Scientist: The starting design is a nanobody against a DUF192 domain-containing protein from Candidatus Nanopusillus sp. Numbering is sequential along each chain, not by an antibody scheme.

Target: MKKIVYWKGLNAIFGLMFKIPKENTLYVLDIGKRKKANIHTFFCLKNLDIFLLDEKLNIVEFYKNVKPFRIIFPKKEFRYIVEGVSVSFEDIEYIRNNFKI

Starting design: QVQLQESGGGSVQAGGSLRLSCVASGSIPGRTPMDWYRQAPGKQRELVAGIYSADIFAYGDFVKGRFTISRDNAKNTVYLQMDSLKPEDTAVYYCAAIIVRGRTLVQTYWGHGTQVTVSS

Modelled complex:
Amino acid sequence: MKKIVYWKGLNAIFGLMFKIPKENTLYVLDIGKRKKANIHTFFCLKNLDIFLLDEKLNIVEFYKNVKPFRIIFPKKEFRYIVEGVSVSFEDIEYIRNNFKI
Amino acid sequence: QVQLQESGGGSVQAGGSLRLSCVASGSIPGRTPMDWYRQAPGKQRELVAGIYSADIFAYGDFVKGRFTISRDNAKNTVYLQMDSLKPEDTAVYYCAAIIVRGRTLVQTYWGHGTQVTVSS
């Protein structure tokens, strides 16, 4: 069972920058509002799976095994970033069913 | 205001070499992360190489050791040495300066690009 860590404010702004992500942990970054923005992994310490979700926790885009020091150019707006060392579609369903945001 | 100017592009036969330069002007710190990107017609731009410190580099998977990024901070210049060029390397090459403040707070300053054409 994976742990869910929910971040908003400054914690969501920096996410896993300068942090070693814990295994079996899902990191949910609430960016406050739905927007289109580029995402980067500068100063992230591990390869990350990154899922972009709308306000209803539907997946709008996802990126697997993103190396550090990369820029992602999403095509759609999103509200949440769910990331970690290993994030699956089943993990997103778990969040949707068990985590009220 | 940051301005980036690429040079060194041109036409070359497969197997040849080119050296691209990117000169930065304006208010840019000498350790600012710098990338080279490329874009062929009808394709999305893709990372070629990046230099983020004296010891931190990134290369696109397609590079496979053929290209080398380097930096001369005294001249505010980043170089891309391109060896063993293939026709697939034909693209416009862009220099970019990367300013990061948070995971979705990234500012990219782009150069105008330089054309690289590799013929068989």

How does it sit?

Colleague: Every structure and binding effect here is a computational prediction, not a measurement. The nanobody's CDR3 lies along the target's loop around His40, with its Arg103 reaching target Glu83. CDR1 and CDR2 cover target Phe42 and Phe69. In the framework, Leu47 rests against target Arg70, and Asp61 forms a salt bridge with target Lys67.

Scientist: The first step is Tyr52Trp/Arg103Tyr. Tyr52 in CDR2 contacts target Phe42 and Phe69. Arg103 hydrogen-bonds to the backbone of target Ile13 and His40, contacts Phe14, Met17 and Cys44, and pairs with Glu83. True or false: predicted affinity rises.

Colleague: False; it falls sharply, and no reliable pose emerges. Losing the salt bridge or crowding in larger rings could be responsible, but the edits can't be separated.

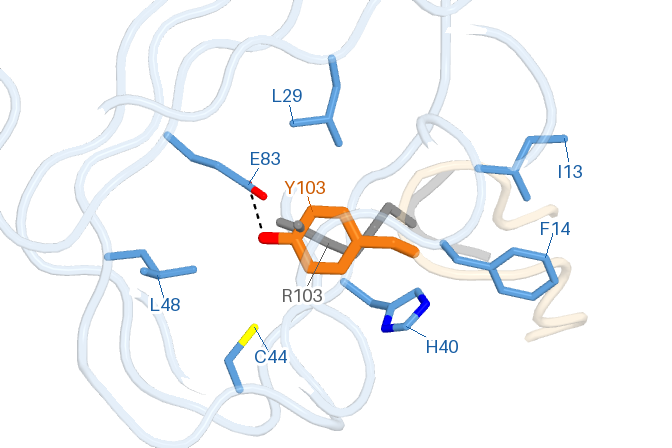
Arg103Tyr near target Ile13, His40 and Glu83, with the old side chain gray, the new one orange and target residues blue. The close-ups each come from a single predicted structure, whose polar contacts are dashed; the text counts only contacts that most of the models share.

Scientist: Val100 in CDR3 sits against target His40, Phe42 and Phe43. If I introduce Val100Ile, does predicted binding go down?

Colleague: Yes, it drops, and the binder's placement becomes uncertain. The site may lack room for another carbon.

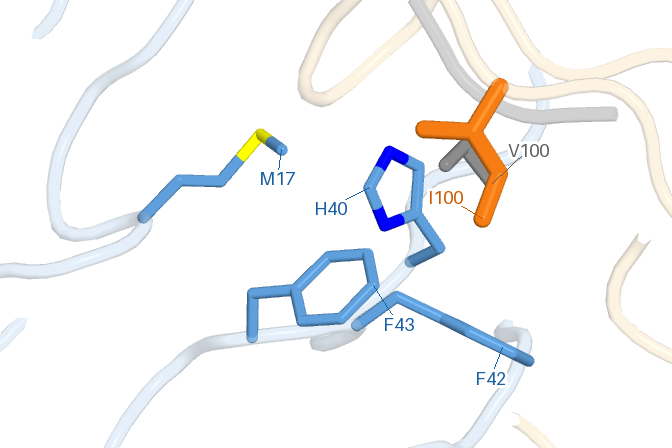
Val100Ile beside target His40, Phe42 and Phe43.

Scientist: Asp35 in CDR1 grazes target Phe42. Categorise Asp35Phe: affinity-enhancing, affinity-reducing or affinity-neutral.

Colleague: About neutral in the prediction, so it isn't kept. The ring meets target Phe42 and Phe69, but the pose shifts and binder Tyr52 trades both for Phe43. Gains and losses probably cancel.

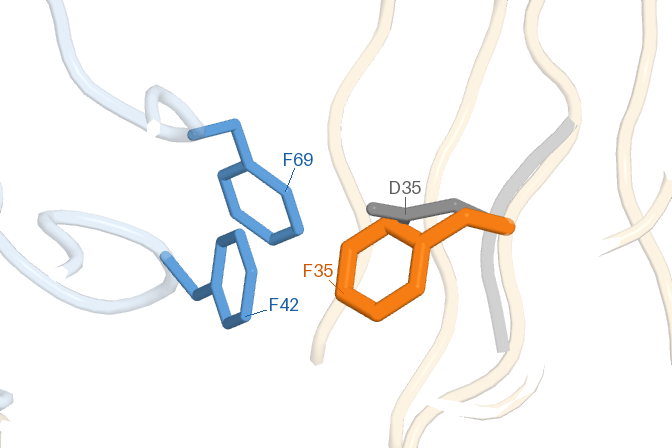
Asp35Phe with target Phe42 and Phe69, the old binder overlaid on the new pose.

Scientist: Before I put Arg103Lys alone on the order sheet, replacing the partner of target Glu83, is it expected to hurt binding?

Colleague: Yes, badly, and no dependable pose remains. Lysine keeps the charge, so arginine's reach and its flat, hydrogen-bonding guanidinium group probably matter too.

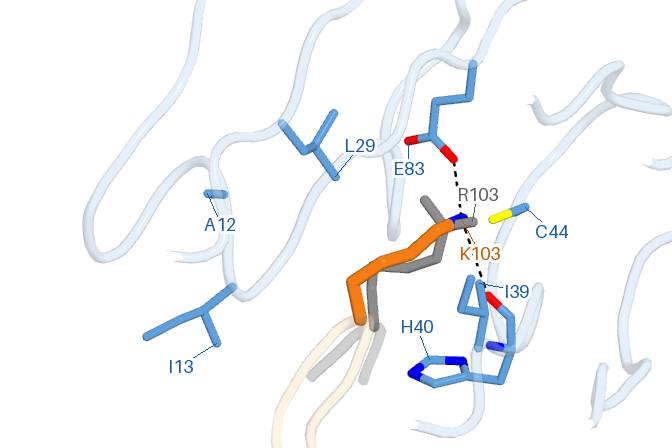
Arg103Lys near target Ile13, His40 and Glu83.

Scientist: Ile99 in CDR3 has no consistent contact with the target. True or false: Ile99Leu boosts predicted affinity.

Colleague: True, and this becomes the current lead. Leucine makes no lasting contact either. However, binder Tyr52 and Ile56 gain target Phe43 and binder Ala58 gains target Phe69, while binder Val106 leaves target Asn38 and His40. The effect seems indirect, perhaps through loop shape.

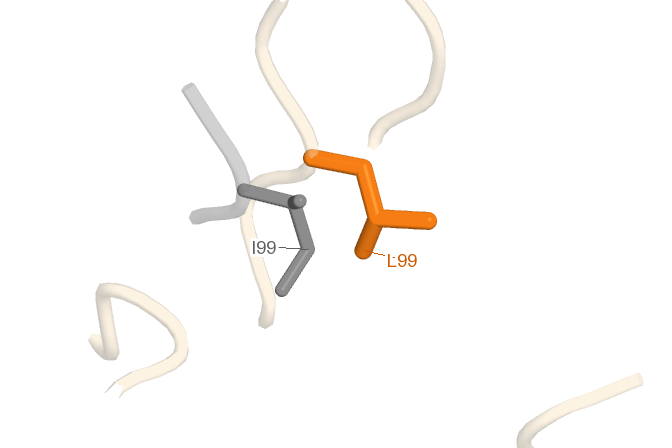
Ile99Leu, with no target residue close enough to draw.

Scientist: In that lead, Thr104 in CDR3 touches target Ala37. If I introduce Thr104Phe, does predicted binding go down?

Colleague: No, it goes up, and the edit joins the current lead. The ring contacts target Ile31, Lys35, Ala37, Ile39, Phe78 and Ile81. It likely fills a mostly hydrophobic pocket that threonine is too small to occupy.

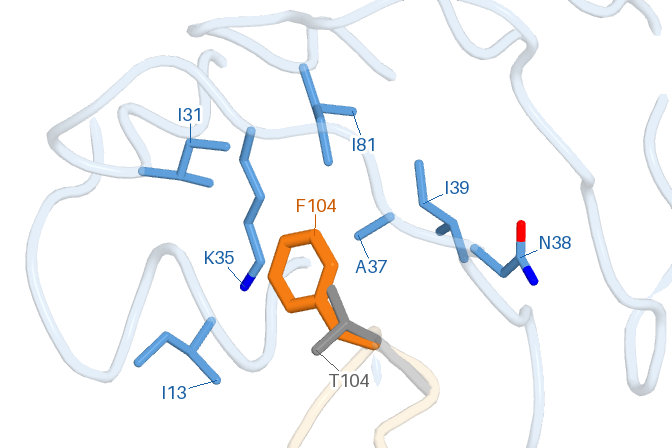
Thr104Phe among target Ile31, Lys35, Ala37, Ile39 and Ile81.

Scientist: Tyr52 now contacts target Phe42, Phe43 and Phe69, and the backbone of Gly102 in CDR3 hydrogen-bonds to target His40. How would you categorise Tyr52Gln/Gly102Ser?

Colleague: Strongly affinity-reducing in the prediction, with no trustworthy pose. Glutamine removes a ring from an aromatic patch, and serine may strain a turn suited to glycine. Either could be the cause.

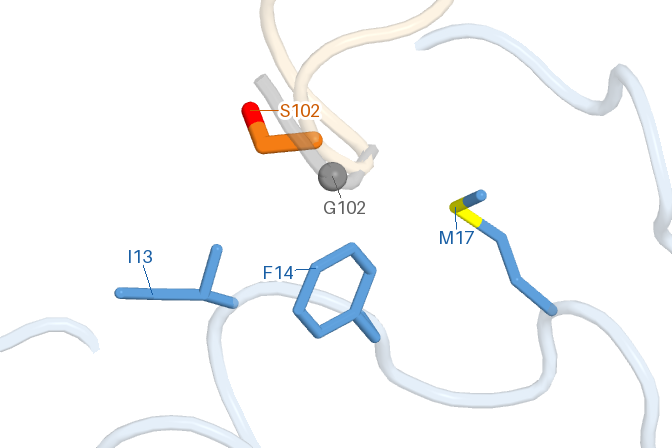
Gly102Ser near target Ile13, Phe14 and Met17.

Scientist: Before I order Tyr52Asn alone, changing the residue against those phenylalanines, is it expected to hurt?

Colleague: Yes, binding is expected to suffer greatly. Asparagine still touches target Phe43 and Phe69 and hydrogen-bonds to the Phe42 backbone, but binder Leu47 loses target Arg70 and binder Ile56 loses target Phe43. A hydrogen bond apparently can't replace the ring's broad surface.

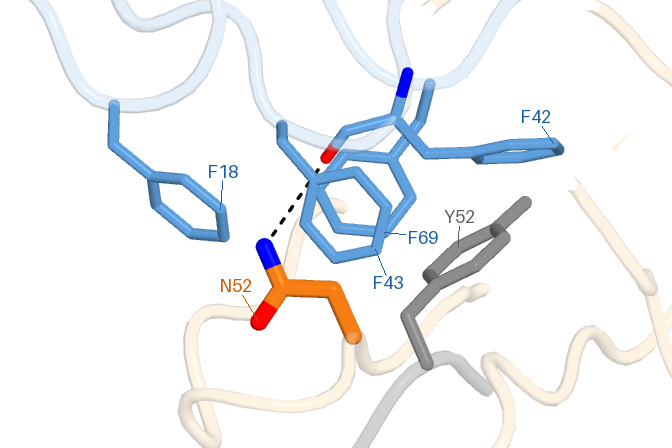
Tyr52Asn with target Phe42, Phe43 and Phe69.

Scientist: Pro29 in CDR1 makes no regular target contact. Leu105 in CDR3 pairs backbones with target Asn38 and rests against Asn38, His40 and Ile71. True or false: Pro29Ser/Leu105Val raises predicted affinity.

Colleague: True, and both edits enter the current lead. Ser29 stays off the target and Val105 keeps leucine's partners, so contacts don't explain the gain. Valine's preference for an extended backbone might help, but neither edit can be credited alone.

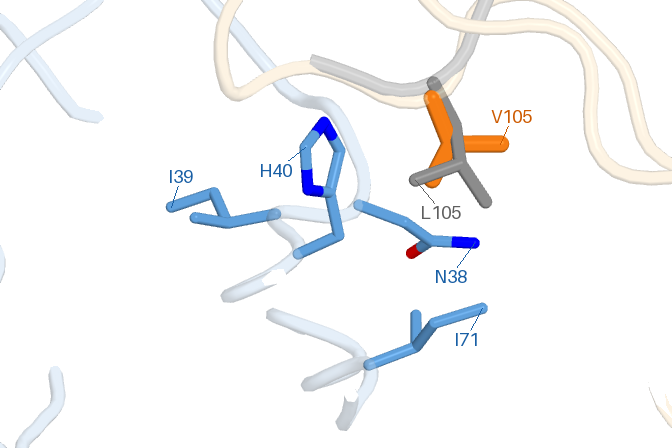
Leu105Val beside target Asn38, His40 and Ile71.

Scientist: If I then introduce Val105Thr, at that spot against target Asn38, His40 and Ile71, does predicted binding go down?

Colleague: Yes, steeply. The backbone bond to target Asn38 survives, but contact with His40 and Ile71 disappears. Threonine has valine's shape with a hydroxyl replacing a methyl, so the site probably needs a nonpolar group.

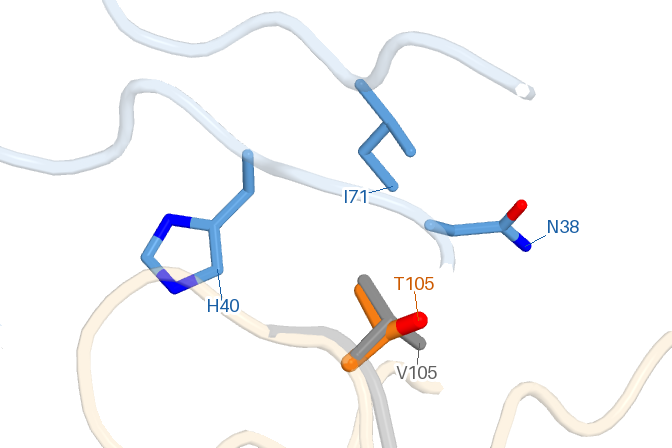
Val105Thr beside target Asn38, His40 and Ile71.

Scientist: Ile56 in CDR2 contacts target Phe43 and Phe69. Arg103 keeps its original partners and also touches target Ile39. Categorise Ile56Met/Arg103Gln.

Colleague: Affinity-reducing, as predicted, so the current lead stands. Methionine retains both phenylalanines. Glutamine keeps the backbone pairing and adds a hydrogen bond to the backbone of target Ala12, but loses Met17, Cys44 and the Glu83 salt bridge. Those losses are the likelier cause, though the edits come together.

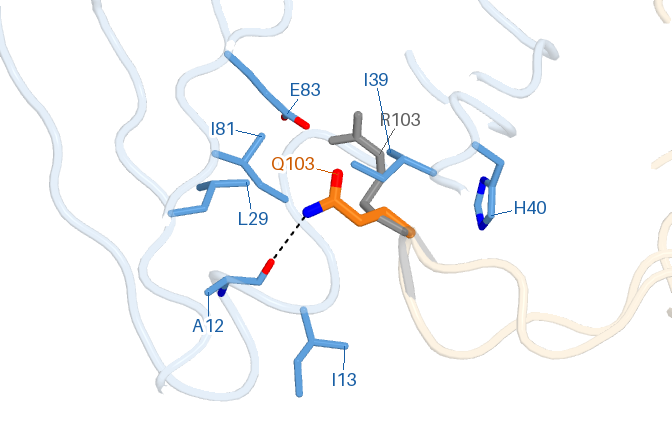
Arg103Gln near target Ala12, Ile13, His40 and Glu83.

Scientist: Asp35 only brushes target Phe42 and Ile71, and Tyr59 in CDR2 brushes target Arg70. Before Asp35Asn/Tyr59Lys goes on the order sheet, is it expected to hurt?

Colleague: Yes, severely. Asn35 stays marginal, Lys59 has no lasting contact, and binder Tyr52 loses target Phe42 and Phe69. Binder Ile56 also loses target Phe43. One or both edits may unsettle CDR2.

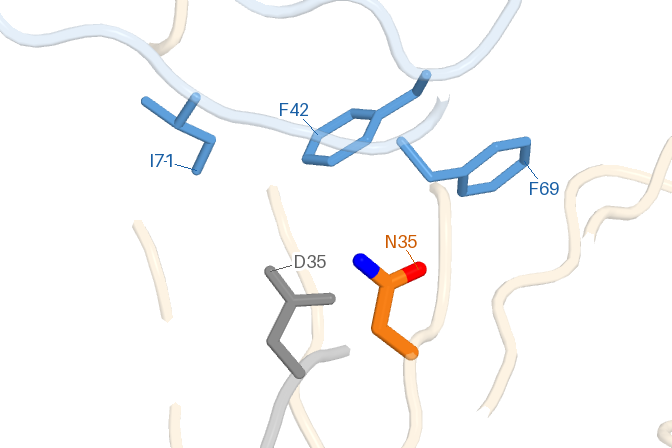
Asp35Asn near target Phe42, Phe69 and Ile71.

Scientist: Ala58 in CDR2 touches target Phe69, and Phe104 sits among target Ile31, Lys35, Ile39, Phe78 and Ile81. True or false: Ala58Ser/Phe104Gly improves predicted affinity.

Colleague: False; it goes far down. Serine keeps target Phe69 and adds a hydrogen bond to Arg70, but glycine empties the pocket and binder Val105 loses target Ile71. The missing ring is the probable cause, given the earlier gain from Thr104Phe, though this pair doesn't isolate it.

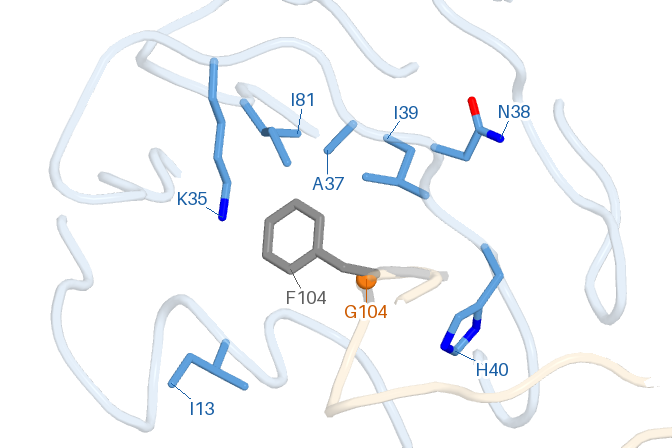
Phe104Gly near target Lys35, Ala37, Ile39 and Ile81.

Scientist: If I introduce Arg103Ser, replacing the side chain that runs past target Met17 and Cys44 to Glu83, does predicted binding go down?

Colleague: Yes, a great deal. Serine preserves the backbone bonds to target Ile13 and His40 and adds one to the Phe14 backbone, yet the packing and salt bridge vanish. Backbone pairing alone appears insufficient.

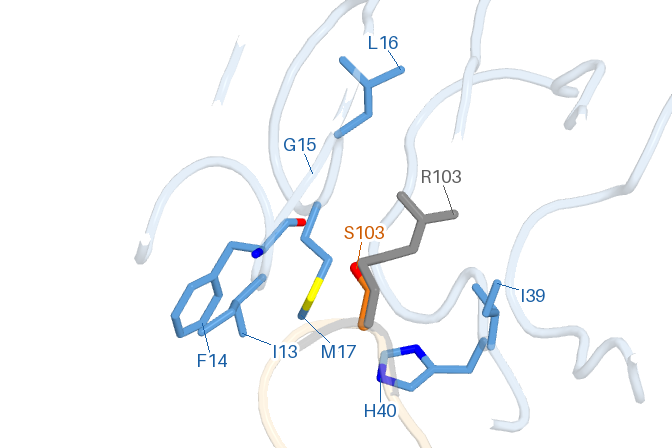
Arg103Ser near target Ile13, Phe14, Met17 and His40.

Scientist: And how would you categorise Arg103Trp, in the same site facing target Glu83?

Colleague: The prediction is strongly affinity-reducing. Tryptophan contacts target Met17, Leu29, Ile39, His40, Ile81 and Glu83, but forms no salt bridge, and binder Phe104 and Val105 lose target Lys35 and Ile71, respectively. Bulk seemingly can't replace a long, charged side chain that fits.

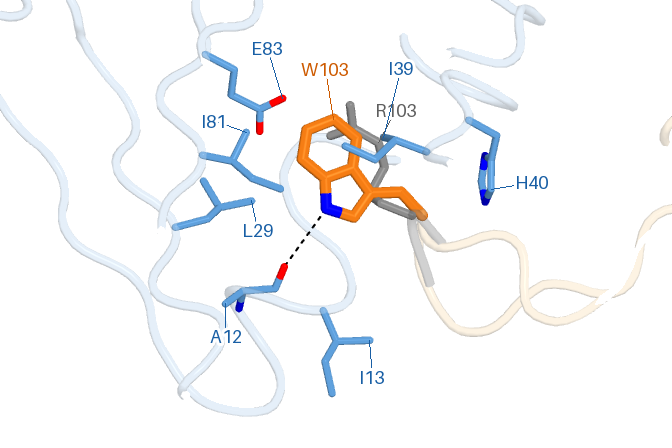
Arg103Trp among target Leu29, Ile39, His40, Ile81 and Glu83.

Scientist: Pro33 in CDR1 lies against target Phe42. Before I order Pro33Gly, is it expected to hurt binding?

Colleague: Yes, the expected loss is large. Glycine no longer holds contact with the target. Proline probably supplies both a nonpolar surface for the target's ring and stiffness for CDR1.

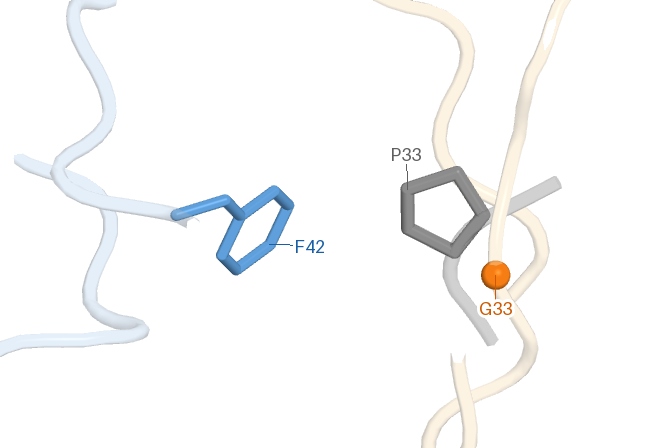
Pro33Gly beside target Phe42.

Scientist: Tyr59 makes only that glancing contact with target Arg70. True or false: Tyr59Ala boosts predicted affinity.

Colleague: False; it falls sharply. Alanine is clear of the target, while binder Tyr52 and Val100 lose target Phe42 and binder Ile56 loses target Phe43. The tyrosine may brace the nanobody's binding face, which would also fit the step containing Tyr59Lys.

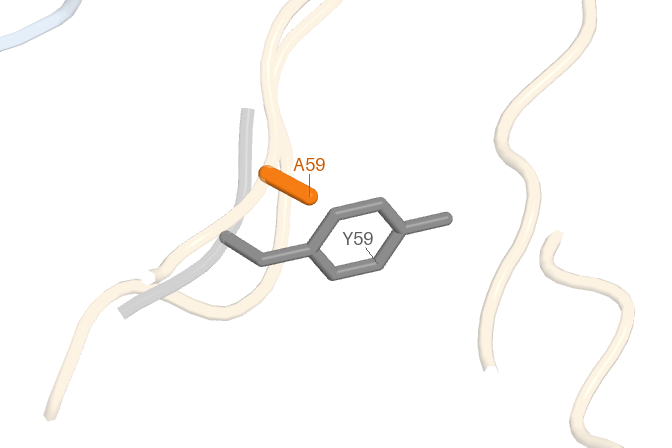
Tyr59Ala, with no target residue near enough to draw.

Scientist: In CDR3, Ile98 contacts target Phe42 and Ile71, and Arg101 skims target Ile13. If I introduce Ile98Gly/Arg101Gln, does predicted binding go down?

Colleague: Yes, drastically, and the complex can't be placed with confidence. Glycine removes hydrophobic surface and may loosen the loop's base, but a contribution from Arg101Gln can't be excluded.

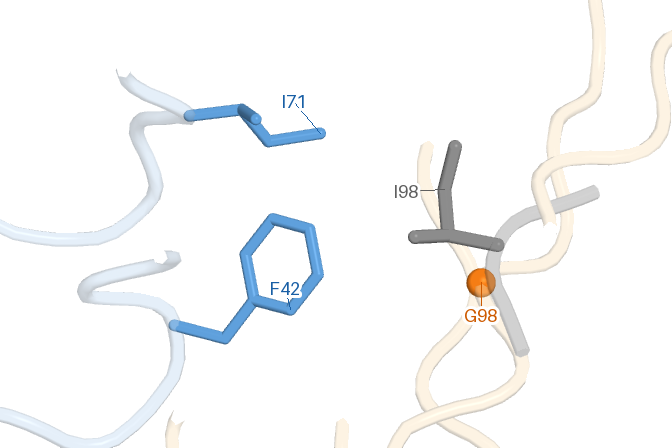
Ile98Gly near target Phe42 and Ile71.

Scientist: With Ile56 against target Phe43 and Phe69, and Tyr59 just reaching target Arg70, categorise Ile56Thr/Tyr59Leu.

Colleague: Strongly affinity-reducing, by the prediction. Threonine keeps only target Phe69, and leucine has no stable contact. Binder Tyr52 and Val100 again lose target Phe42, despite gains elsewhere. That resembles Tyr59Ala and suggests leucine can't do the bracing, though the more polar threonine may contribute.

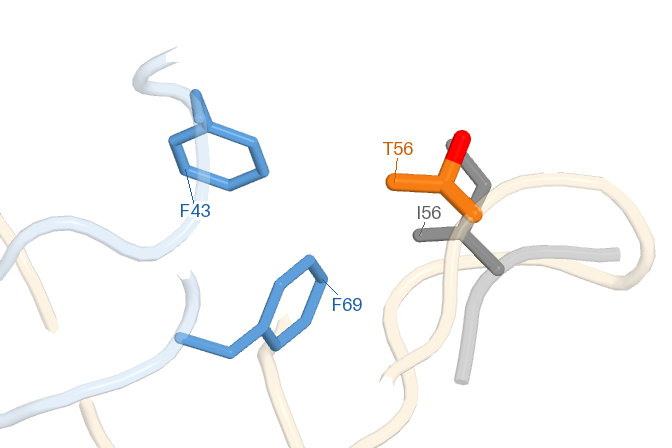
Ile56Thr beside target Phe43 and Phe69.

Scientist: Which design comes out best overall?

Colleague: The one carrying Pro29Ser/Ile99Leu/Thr104Phe/Leu105Val. Its modelled interface is confident, and it is predicted to bind far better than the start.

Final design: QVQLQESGGGSVQAGGSLRLSCVASGSISGRTPMDWYRQAPGKQRELVAGIYSADIFAYGDFVKGRFTISRDNAKNTVYLQMDSLKPEDTAVYYCAAILVRGRFVVQTYWGHGTQVTVSS

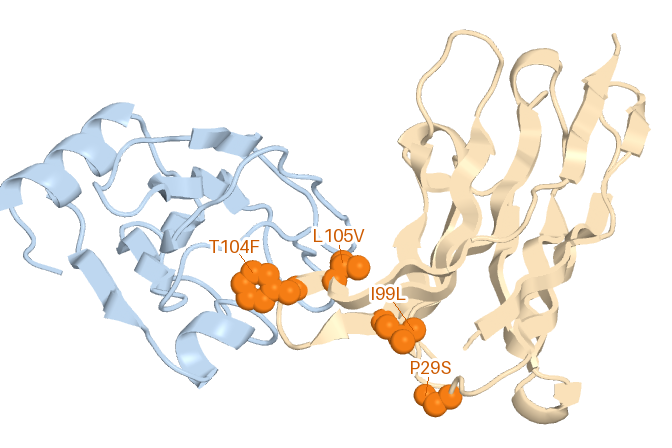
The final complex, target pale blue and binder pale orange, with side chains that differ from the start as orange spheres.

Scientist: So what does this target want from a binder?

Colleague: The predictions favor a CDR3 that pairs backbones with target Ile13, Asn38 and His40 and presents well-fitted side chains. That means arginine at binder position 103 for target Glu83, phenylalanine at 104 for the pocket around target Ile31, Ile39, Phe78 and Ile81, and a nonpolar residue such as valine at 105 against target Ile71.

They also favor covering target Phe42, Phe43 and Phe69 with aromatic and nonpolar surface, supplied by binder Pro33, Tyr52, Ile56, Ala58, Ile98 and Val100. Binder Leu99 and Tyr59 seem to help indirectly, so little contact doesn't make a position free to change.

They disfavor replacing binder Arg103, even with lysine, enlarging Val100 to isoleucine, putting small polar residues at 52 or 105, and stripping side chains from 33 or 59. Extra hydrogen bonds or bulk don't appear to repay lost packing or a lost salt bridge.